A helical surface that mixes charged side chains with exposed nonpolar ones poses a double problem. A binder must cover the greasy groups, yet compensate any charge that it strips of water. The C-terminal region of small ribosomal subunit protein uS7 from Helicobacter pylori presented such a surface to a 92-residue helical minibinder. Nothing was measured at the bench: all structures and all effects on binding were computed predictions.

Target sequence: MRRRKAPVREVLGDPVYGNKVVTKFINKMMFDGKKSVAEKIIYKAFNKIEEKSGEKGIEVFEKALERVRPLVEVRSRRVGGATYQVPVEVRASRQQSLSIRWILEATRKRNERMMVDRLANELMDAASDKGAAFKKKEDVHKMAEANKAFAHYRW

Starting binder sequence: HHHHLTPEEKILKLQKAAIKFGDYVLGNYIDAIKKAKAKGRSEELIQMLKRRKAATQALLKQVKEHPEDAPEVMKKLLALPQAAMDYKDKHQ

This is the structural model for those sequences.
Amino acid sequence: MRRRKAPVREVLGDPVYGNKVVTKFINKMMFDGKKSVAEKIIYKAFNKIEEKSGEKGIEVFEKALERVRPLVEVRSRRVGGATYQVPVEVRASRQQSLSIRWILEATRKRNERMMVDRLANELMDAASDKGAAFKKKEDVHKMAEANKAFAHYRW
Amino acid sequence: HHHHLTPEEKILKLQKAAIKFGDYVLGNYIDAIKKAKAKGRSEELIQMLKRRKAATQALLKQVKEHPEDAPEVMKKLLALPQAAMDYKDKHQ
């Protein structure tokens, strides 16, 4: 007789702040299941942020995620063999997932030698409405805005 | 429900939206070229970005001088940003 429990998928708060979003970010950042390495990177990045900006790293992190959250995006729809871009509102859970993804993608593409520096600089930039992650959100919003204007003309 | 816009007014409204979006797209290509040069990226990438910048500038001139072209210009502008993103991702 074999018994199997589903894996526990509970997202615990991070060890320092008890913050579930920090844990979600760590889980998305880690390679090869090396969570402790990812944790060291984010906490060192928070320290670096405080050294450079004077603000607490966790506060900059939360602001960065908030600034990068997309409210709208475009979705492709097929109608009669033609493809249209349609603006849609983004659900809150997807907004959070996209903000984490875009910050990590932007961080990985930065040119600083150390991941700690890449993450610290990207978070500070995003919190100040700068950087590639914030730019990605702006691009998505501008595309949605333009598609909305075009749809209103046609209809 | 109220239908206050004439066809001409609809075109002018779309023209304003096309100019706003086109200025945004143009700024993106200017920044991308600057970054690509600073990082020593391939000449092929830089020339592709320059061509898309020039196409964006031409579309902006067209819609400013010929408001009736706003639908055509907006359609073409909407195609440009996606292609730029795709190329950039492939040449990381």

In the starting model, binder helix 1 ran along the site. Its K10, I11 and L14 lay against target Y153, its F21 covered target K142, M143 and A146, and its Y24 and N28 hydrogen-bonded to target K135 and D139. Binder helix 3 contributed P71, M74, K75, L78 and P81, spread along the target from Y153 back to M143. Each candidate was made by mutating the best binder so far, the incumbent, and was compared with it.

The first candidate combined K10M, A17W, N28D and K39H, all in helix 1. Predicted binding was greatly reduced. Binder K10 had rested on target Y153 and N28 had bonded to target K135 and D139, while A17 and K39 had only grazed the target. The mutant could not be placed reliably, so its contacts were unknown. A tryptophan may have been too large for the space beside target A149, and an aspartate may have repelled target D139, but neither effect was isolated.

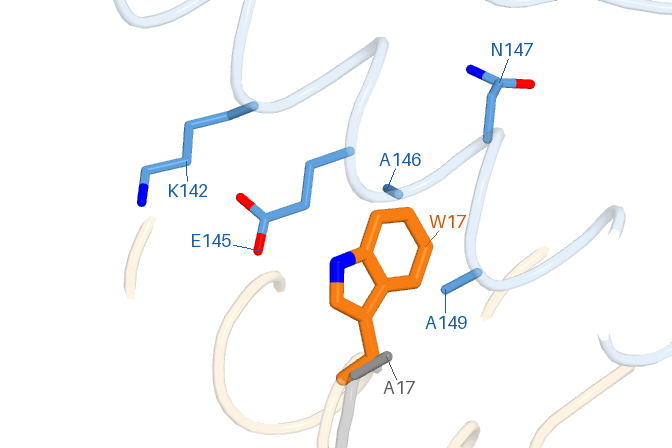
A17W, superimposed on the incumbent's pose near target K142, E145, A146, N147 and A149, with the old side chain gray, the new one orange and target residues blue. Here and below, any dashes link polar atoms that lie close in one sampled model; a bond that most other predictions lack is treated as absent in the text.

The next candidate carried Y29W, I30Q and A32I in helix 1 and P71A in helix 3. It underperformed in silico. The helix 1 positions made no lasting contact with the target before or after mutation. Alanine at 71 still met target Y153, as proline had, although binder I11 lost its hold on that ring. These small contact changes did not identify the responsible mutation.

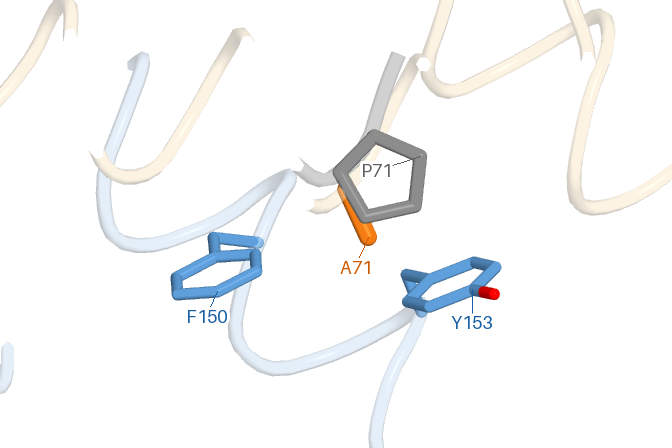
P71A beside target F150 and Y153.

With I11M, F21H, P71F and L78F, the modelled interface deteriorated sharply. In binder helix 1, M11 failed to keep the isoleucine's contact with target Y153, and the smaller, more polar H21 retained target M143 and A146 but not K142. In helix 3, F71 lay against target F150 and R154 instead of Y153, while F78 added target M143 to the leucine's partners. Unmutated binder residues L14, Y24 and M74 also lost some packing. The added bulk may have disturbed its neighbours, a reminder that a new contact need not mean a better fit.

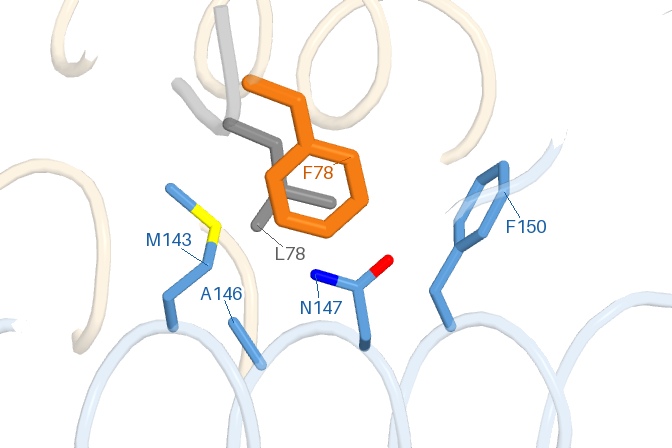
L78F among target M143, A146, N147 and F150.

N28E, a single mutation in helix 1, was predicted to impair binding. The asparagine amide, which both donates and accepts hydrogen bonds, had engaged target K135 and D139 together. Glutamate formed a salt bridge with the lysine but brought negative charge close to the aspartate, and binder Y24 lost its bond to target K135 and its packing on E138. The salt bridge apparently did not repay these costs. A charge has to suit all of its neighbours.

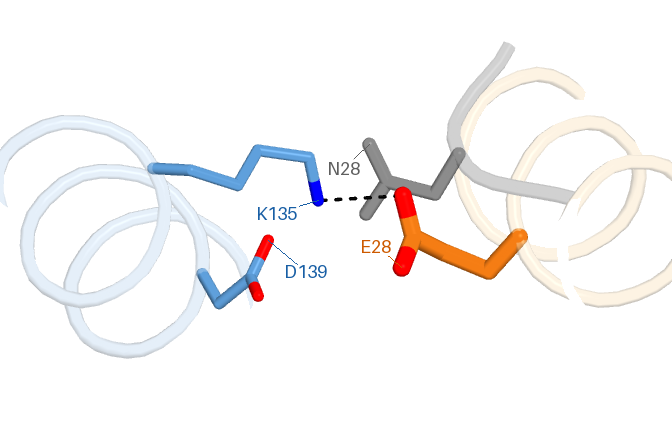
N28E with target K135 and D139.

Mutations L14M, F21G, K39T and K75M were then introduced together, and the candidate fell far short of the incumbent in silico. No dependable complex emerged. In the incumbent, binder L14 had packed against target F150 and Y153, K75 against target F150, and F21 across the patch around target M143; K39 was peripheral. Glycine removes the aromatic ring and also tends to destabilize helices, making F21G a plausible but unproven cause.

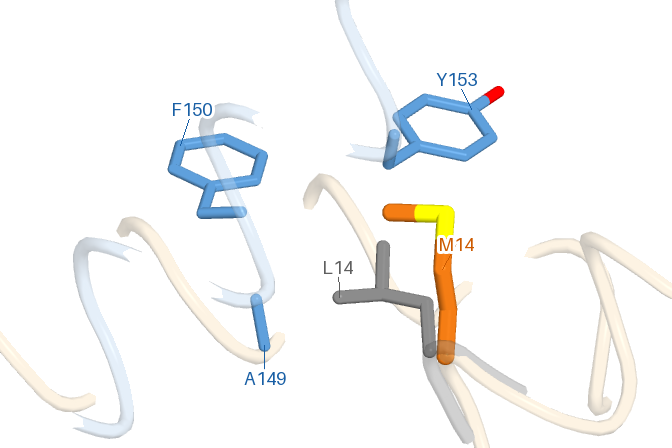
L14M, overlaid on the incumbent's pose, with target A149, F150 and Y153.

On its own, L78Q in helix 3 greatly reduced predicted binding. Leucine had sat against target A146, N147 and F150, whereas glutamine met target M143 instead. The binder shifted, and its distant K10 and I11 both left target Y153. Since leucine and glutamine are broadly similar in size, the likely difficulty was polarity: an amide gains little by exchanging water for a methyl group and a phenyl ring.

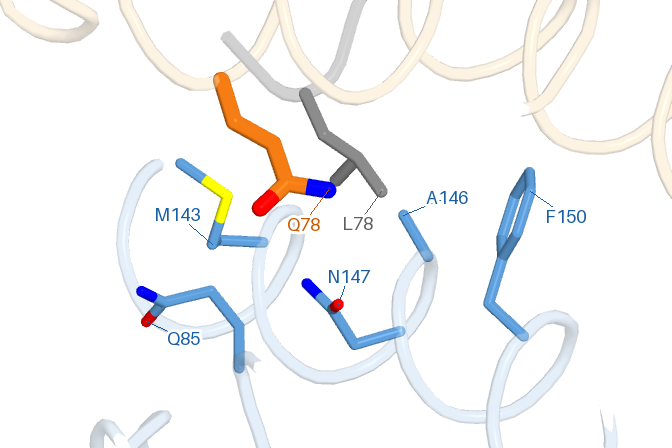
L78Q with target Q85, M143, A146, N147 and F150.

Another candidate joined N28D in helix 1 to P71Y, M74R and K75W in helix 3. It was predicted to impair binding severely, and its position on the target was too uncertain for contacts to be read. Binder P71, M74 and K75 had lined the target surface formed by A146, F150 and Y153. Large rings might have crowded that surface, and arginine put a charge where methionine had supplied nonpolar packing. An acid at binder position 28, near target D139, was again a possible contributor.

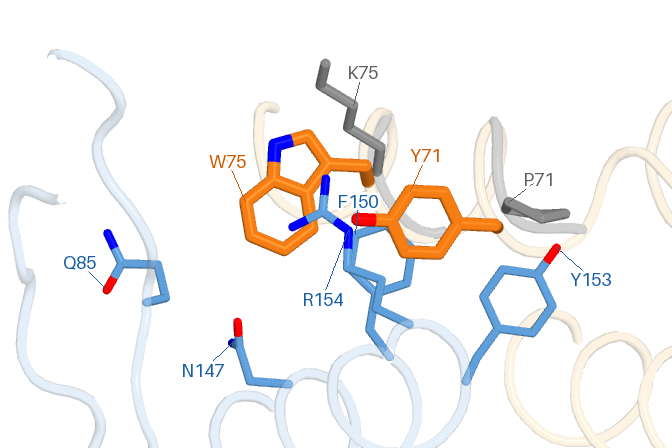
P71Y and K75W, superimposed on the incumbent's pose, with target Q85, N147, F150, Y153 and R154.

The combination of L14V, K20Q, Y24F and D89F underperformed by a wide margin in silico. In helix 1, the shorter V14 kept target Y153 but lost F150, and Q20 gave up the lysine's salt bridge with target E145. Binder F24 still lay against target D139 and K142 but, lacking a hydroxyl, made none of the tyrosine's hydrogen bonds. Position 89 in helix 3, previously free of steady contact, merely brushed target K109. The binder also moved, and the penalty could not be divided among the mutations.

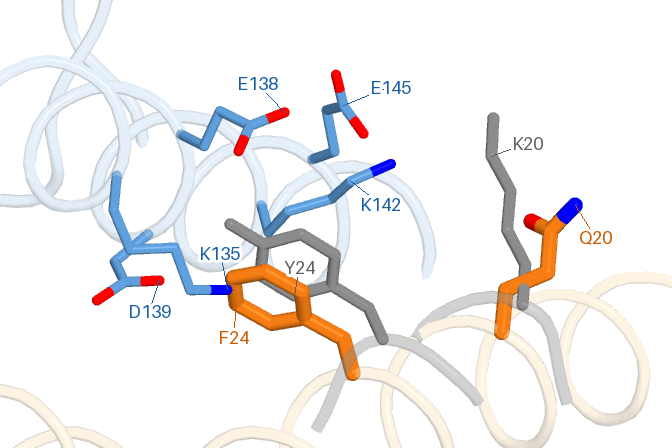
Y24F and K20Q with target K135, E138, D139, K142 and E145.

When Y24D was tested alone, the modelled interface deteriorated greatly. The tyrosine had packed against target E138, D139 and K142 while hydrogen-bonding to K135 and to D139, including its backbone. Aspartate held no stable contact, the binder changed position, and the salt bridge from binder K20 to target E145 disappeared. A short acid was probably doubly unsuitable, lacking the ring's reach and facing the target's own carboxylates.

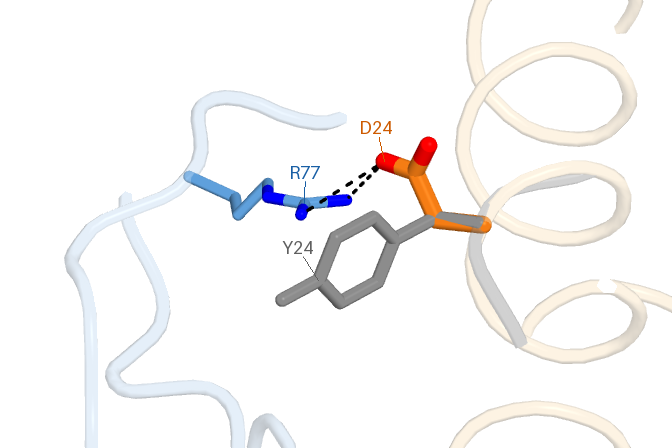
Y24D, with the incumbent binder overlaid on the candidate's pose and target R77 drawn.

D23N, one residue earlier in helix 1, left predicted binding essentially unchanged. Neither the acid nor the amide engaged the target consistently. Successive helical residues point about 100 degrees apart, which probably explained why this position tolerated a change of charge when its neighbour was so sensitive. The starting design remained the incumbent.

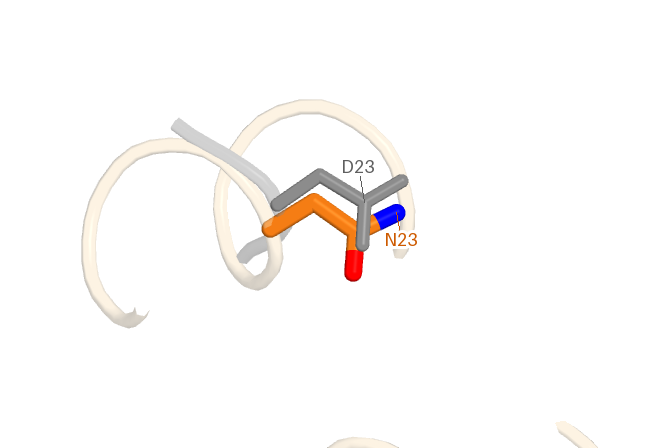
D23N, with no target residue near enough to be drawn.

P81V in helix 3 improved predicted binding. Valine rested on target M143 just as proline had, and the gains appeared farther along the helix. Binder Q82 reached target M143, binder K88 formed a salt bridge with target D139, and binder D89 made a backbone hydrogen bond with target K109, although binder N28 lost its bond to target K135. Proline lacks the backbone NH needed for regular helical hydrogen bonding, so replacing it may have let this segment settle against the target. This candidate became the incumbent.

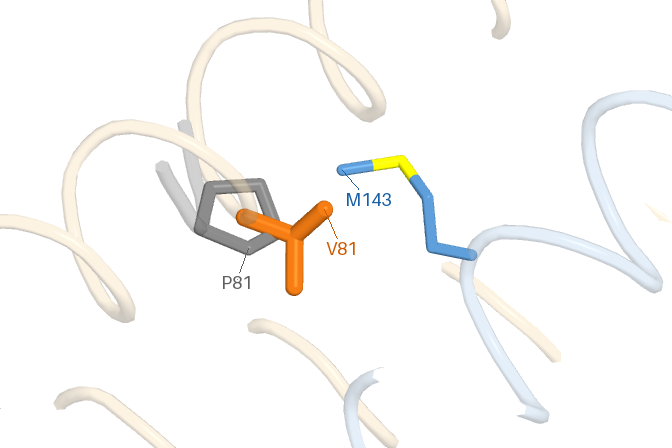
P81V beside target M143.

On that background, K10F, L14Y, P71V and K88D greatly reduced predicted binding. The binder adopted a different pose, in which F10, Y14 and V71, all at positions that had contacted target Y153, touched target Y84. Binder F10 also spread over target F150, Y153 and W155, and Y14 bonded to the backbone of target Q85. Meanwhile binder M74 left target A146 and F150, and D88 lost the lysine's links to target D139 and K109. The new aromatic packing apparently could not make up for what was displaced.

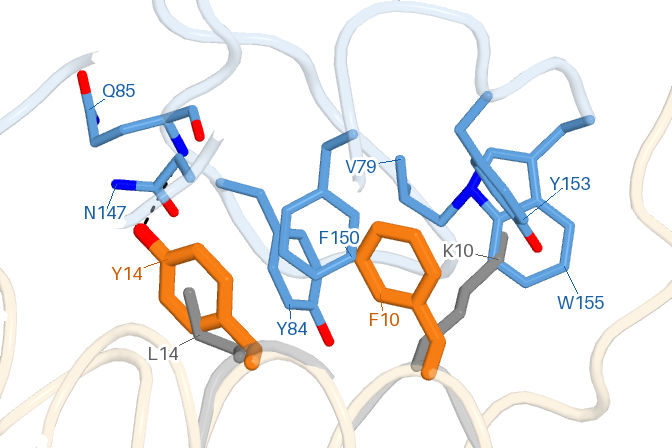
L14Y and K10F, with the incumbent binder overlaid on the candidate's pose, near target Y84, Q85, F150, Y153 and W155.

A candidate bearing only P7R performed about as well as the incumbent in silico and was not retained. Neither side chain made steady contact with the target. Unlike position 81, this position lay at the beginning of a helix, helix 1, where proline is easily accommodated, so there may have been little strain to relieve.

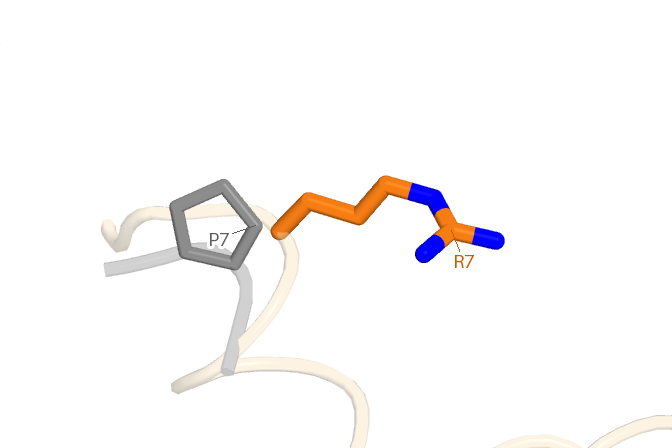
P7R, with no target residue within drawing range.

Together, K20E, F21V, M85A and K88R were predicted to impair binding strongly. In helix 1, E20 lost the lysine's by then marginal contact with target E145, and V21 reached target K142 but no longer M143 or A146. In helix 3, methionine 85 had covered target D139 and M143, whereas alanine scarcely reached D139. Binder R88 preserved the salt bridge to target D139 but approached the like charge of target K135. Thinner packing around target M143 was a reasonable explanation, though the charge changes could also have mattered.

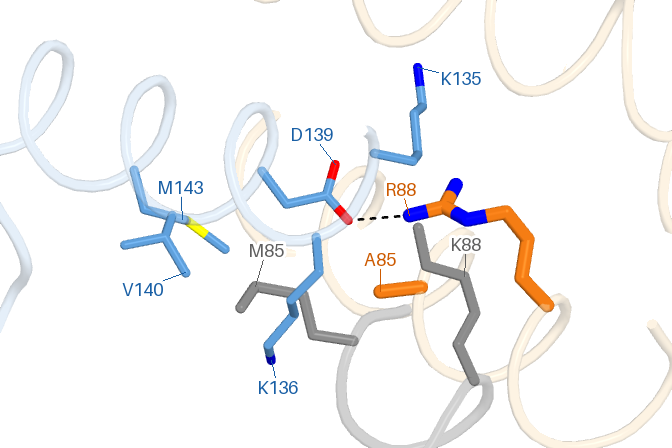
K88R and M85A with target K135, K136, D139, V140 and M143.

The candidate with P7R, R51K, L78I and V81M outperformed the incumbent in silico. In helix 3, leucine 78 had packed only on target N147 in the incumbent, and isoleucine restored contact with target A146 and F150 as well. The longer M81 kept target M143 and extended to D139. Binder M85 gained target V140, while Y24 lost target E138. Binder R7 only skimmed target W155, and position 51 in helix 2 stayed out of the interface. Because P7R had been neutral alone, better nonpolar packing by helix 3 seemed the likeliest explanation, but no single mutation could be credited. All four were carried forward.

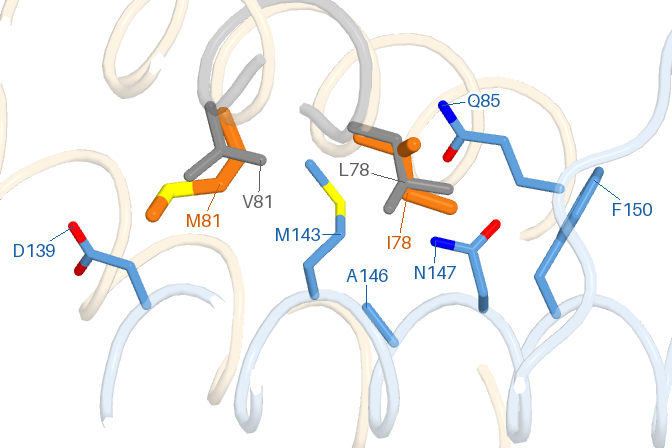
L78I and V81M with target Q85, D139, M143, A146, N147 and F150.

After I11L, F21R, Y24G and P71I were introduced into this incumbent, the modelled interface deteriorated drastically. No trustworthy pose was obtained. Binder I11 and P71 had by then contributed little direct contact, whereas F21 and Y24 had covered the target from K135 to A146. Arginine would have placed a positive charge near target K142, and glycine removed both the ring and the hydroxyl of the tyrosine. Those two mutations were therefore the more likely causes, although their effects were not separated.

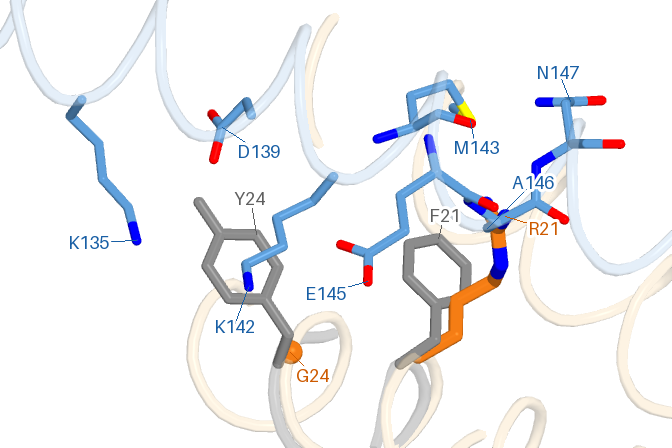
F21R and Y24G, superimposed on the incumbent's pose, with target K135, D139, K142, M143, E145, A146 and N147.

The best design overall thus differed from the start by P7R, R51K, L78I and P81M. Its predicted binding was greatly improved over that of the starting binder, and its interface was modelled with confidence.

Final binder sequence: HHHHLTREEKILKLQKAAIKFGDYVLGNYIDAIKKAKAKGRSEELIQMLKKRKAATQALLKQVKEHPEDAPEVMKKLIALMQAAMDYKDKHQ

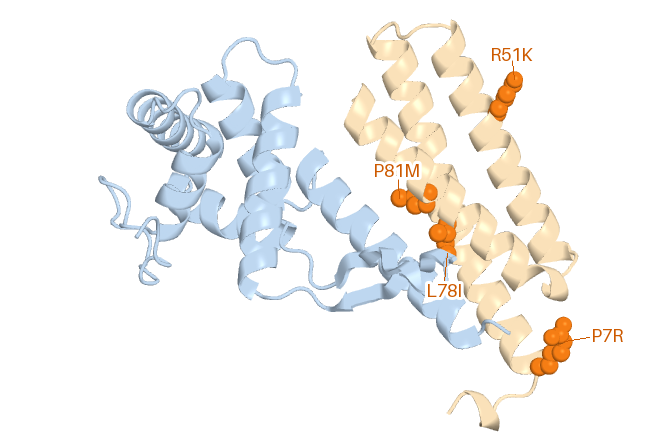
The whole final complex, with the target pale blue, the binder pale orange and side chains that differ from the start shown as orange spheres.

For this target, the predictions favored a nonpolar centre bordered by carefully matched polar groups. On binder helix 1, they favored tyrosine at 24, packing on target D139 and K142 and hydrogen-bonding to K135 and D139, with a neutral amide rather than an acid at 28. Phenylalanine at 21 over target M143 and A146, and leucine at 14 against target Y153, were also retained, although their replacements were tested only in combination. On helix 3, the preferred set was an aliphatic residue at 78 facing target A146, N147 and F150, a nonpolar replacement for proline at 81 over target M143, and methionines at 74 and 85 on either side. Salt bridges from binder K20, K88 and D89 to target E145, D139 and K136, respectively, completed the modelled rim.

The predictions disfavored acids at binder positions 24 and 28 and a polar amide at 78. Less directly, they argued against shrinking or charging position 21 and against crowding extra aromatic rings around target F150 and Y153.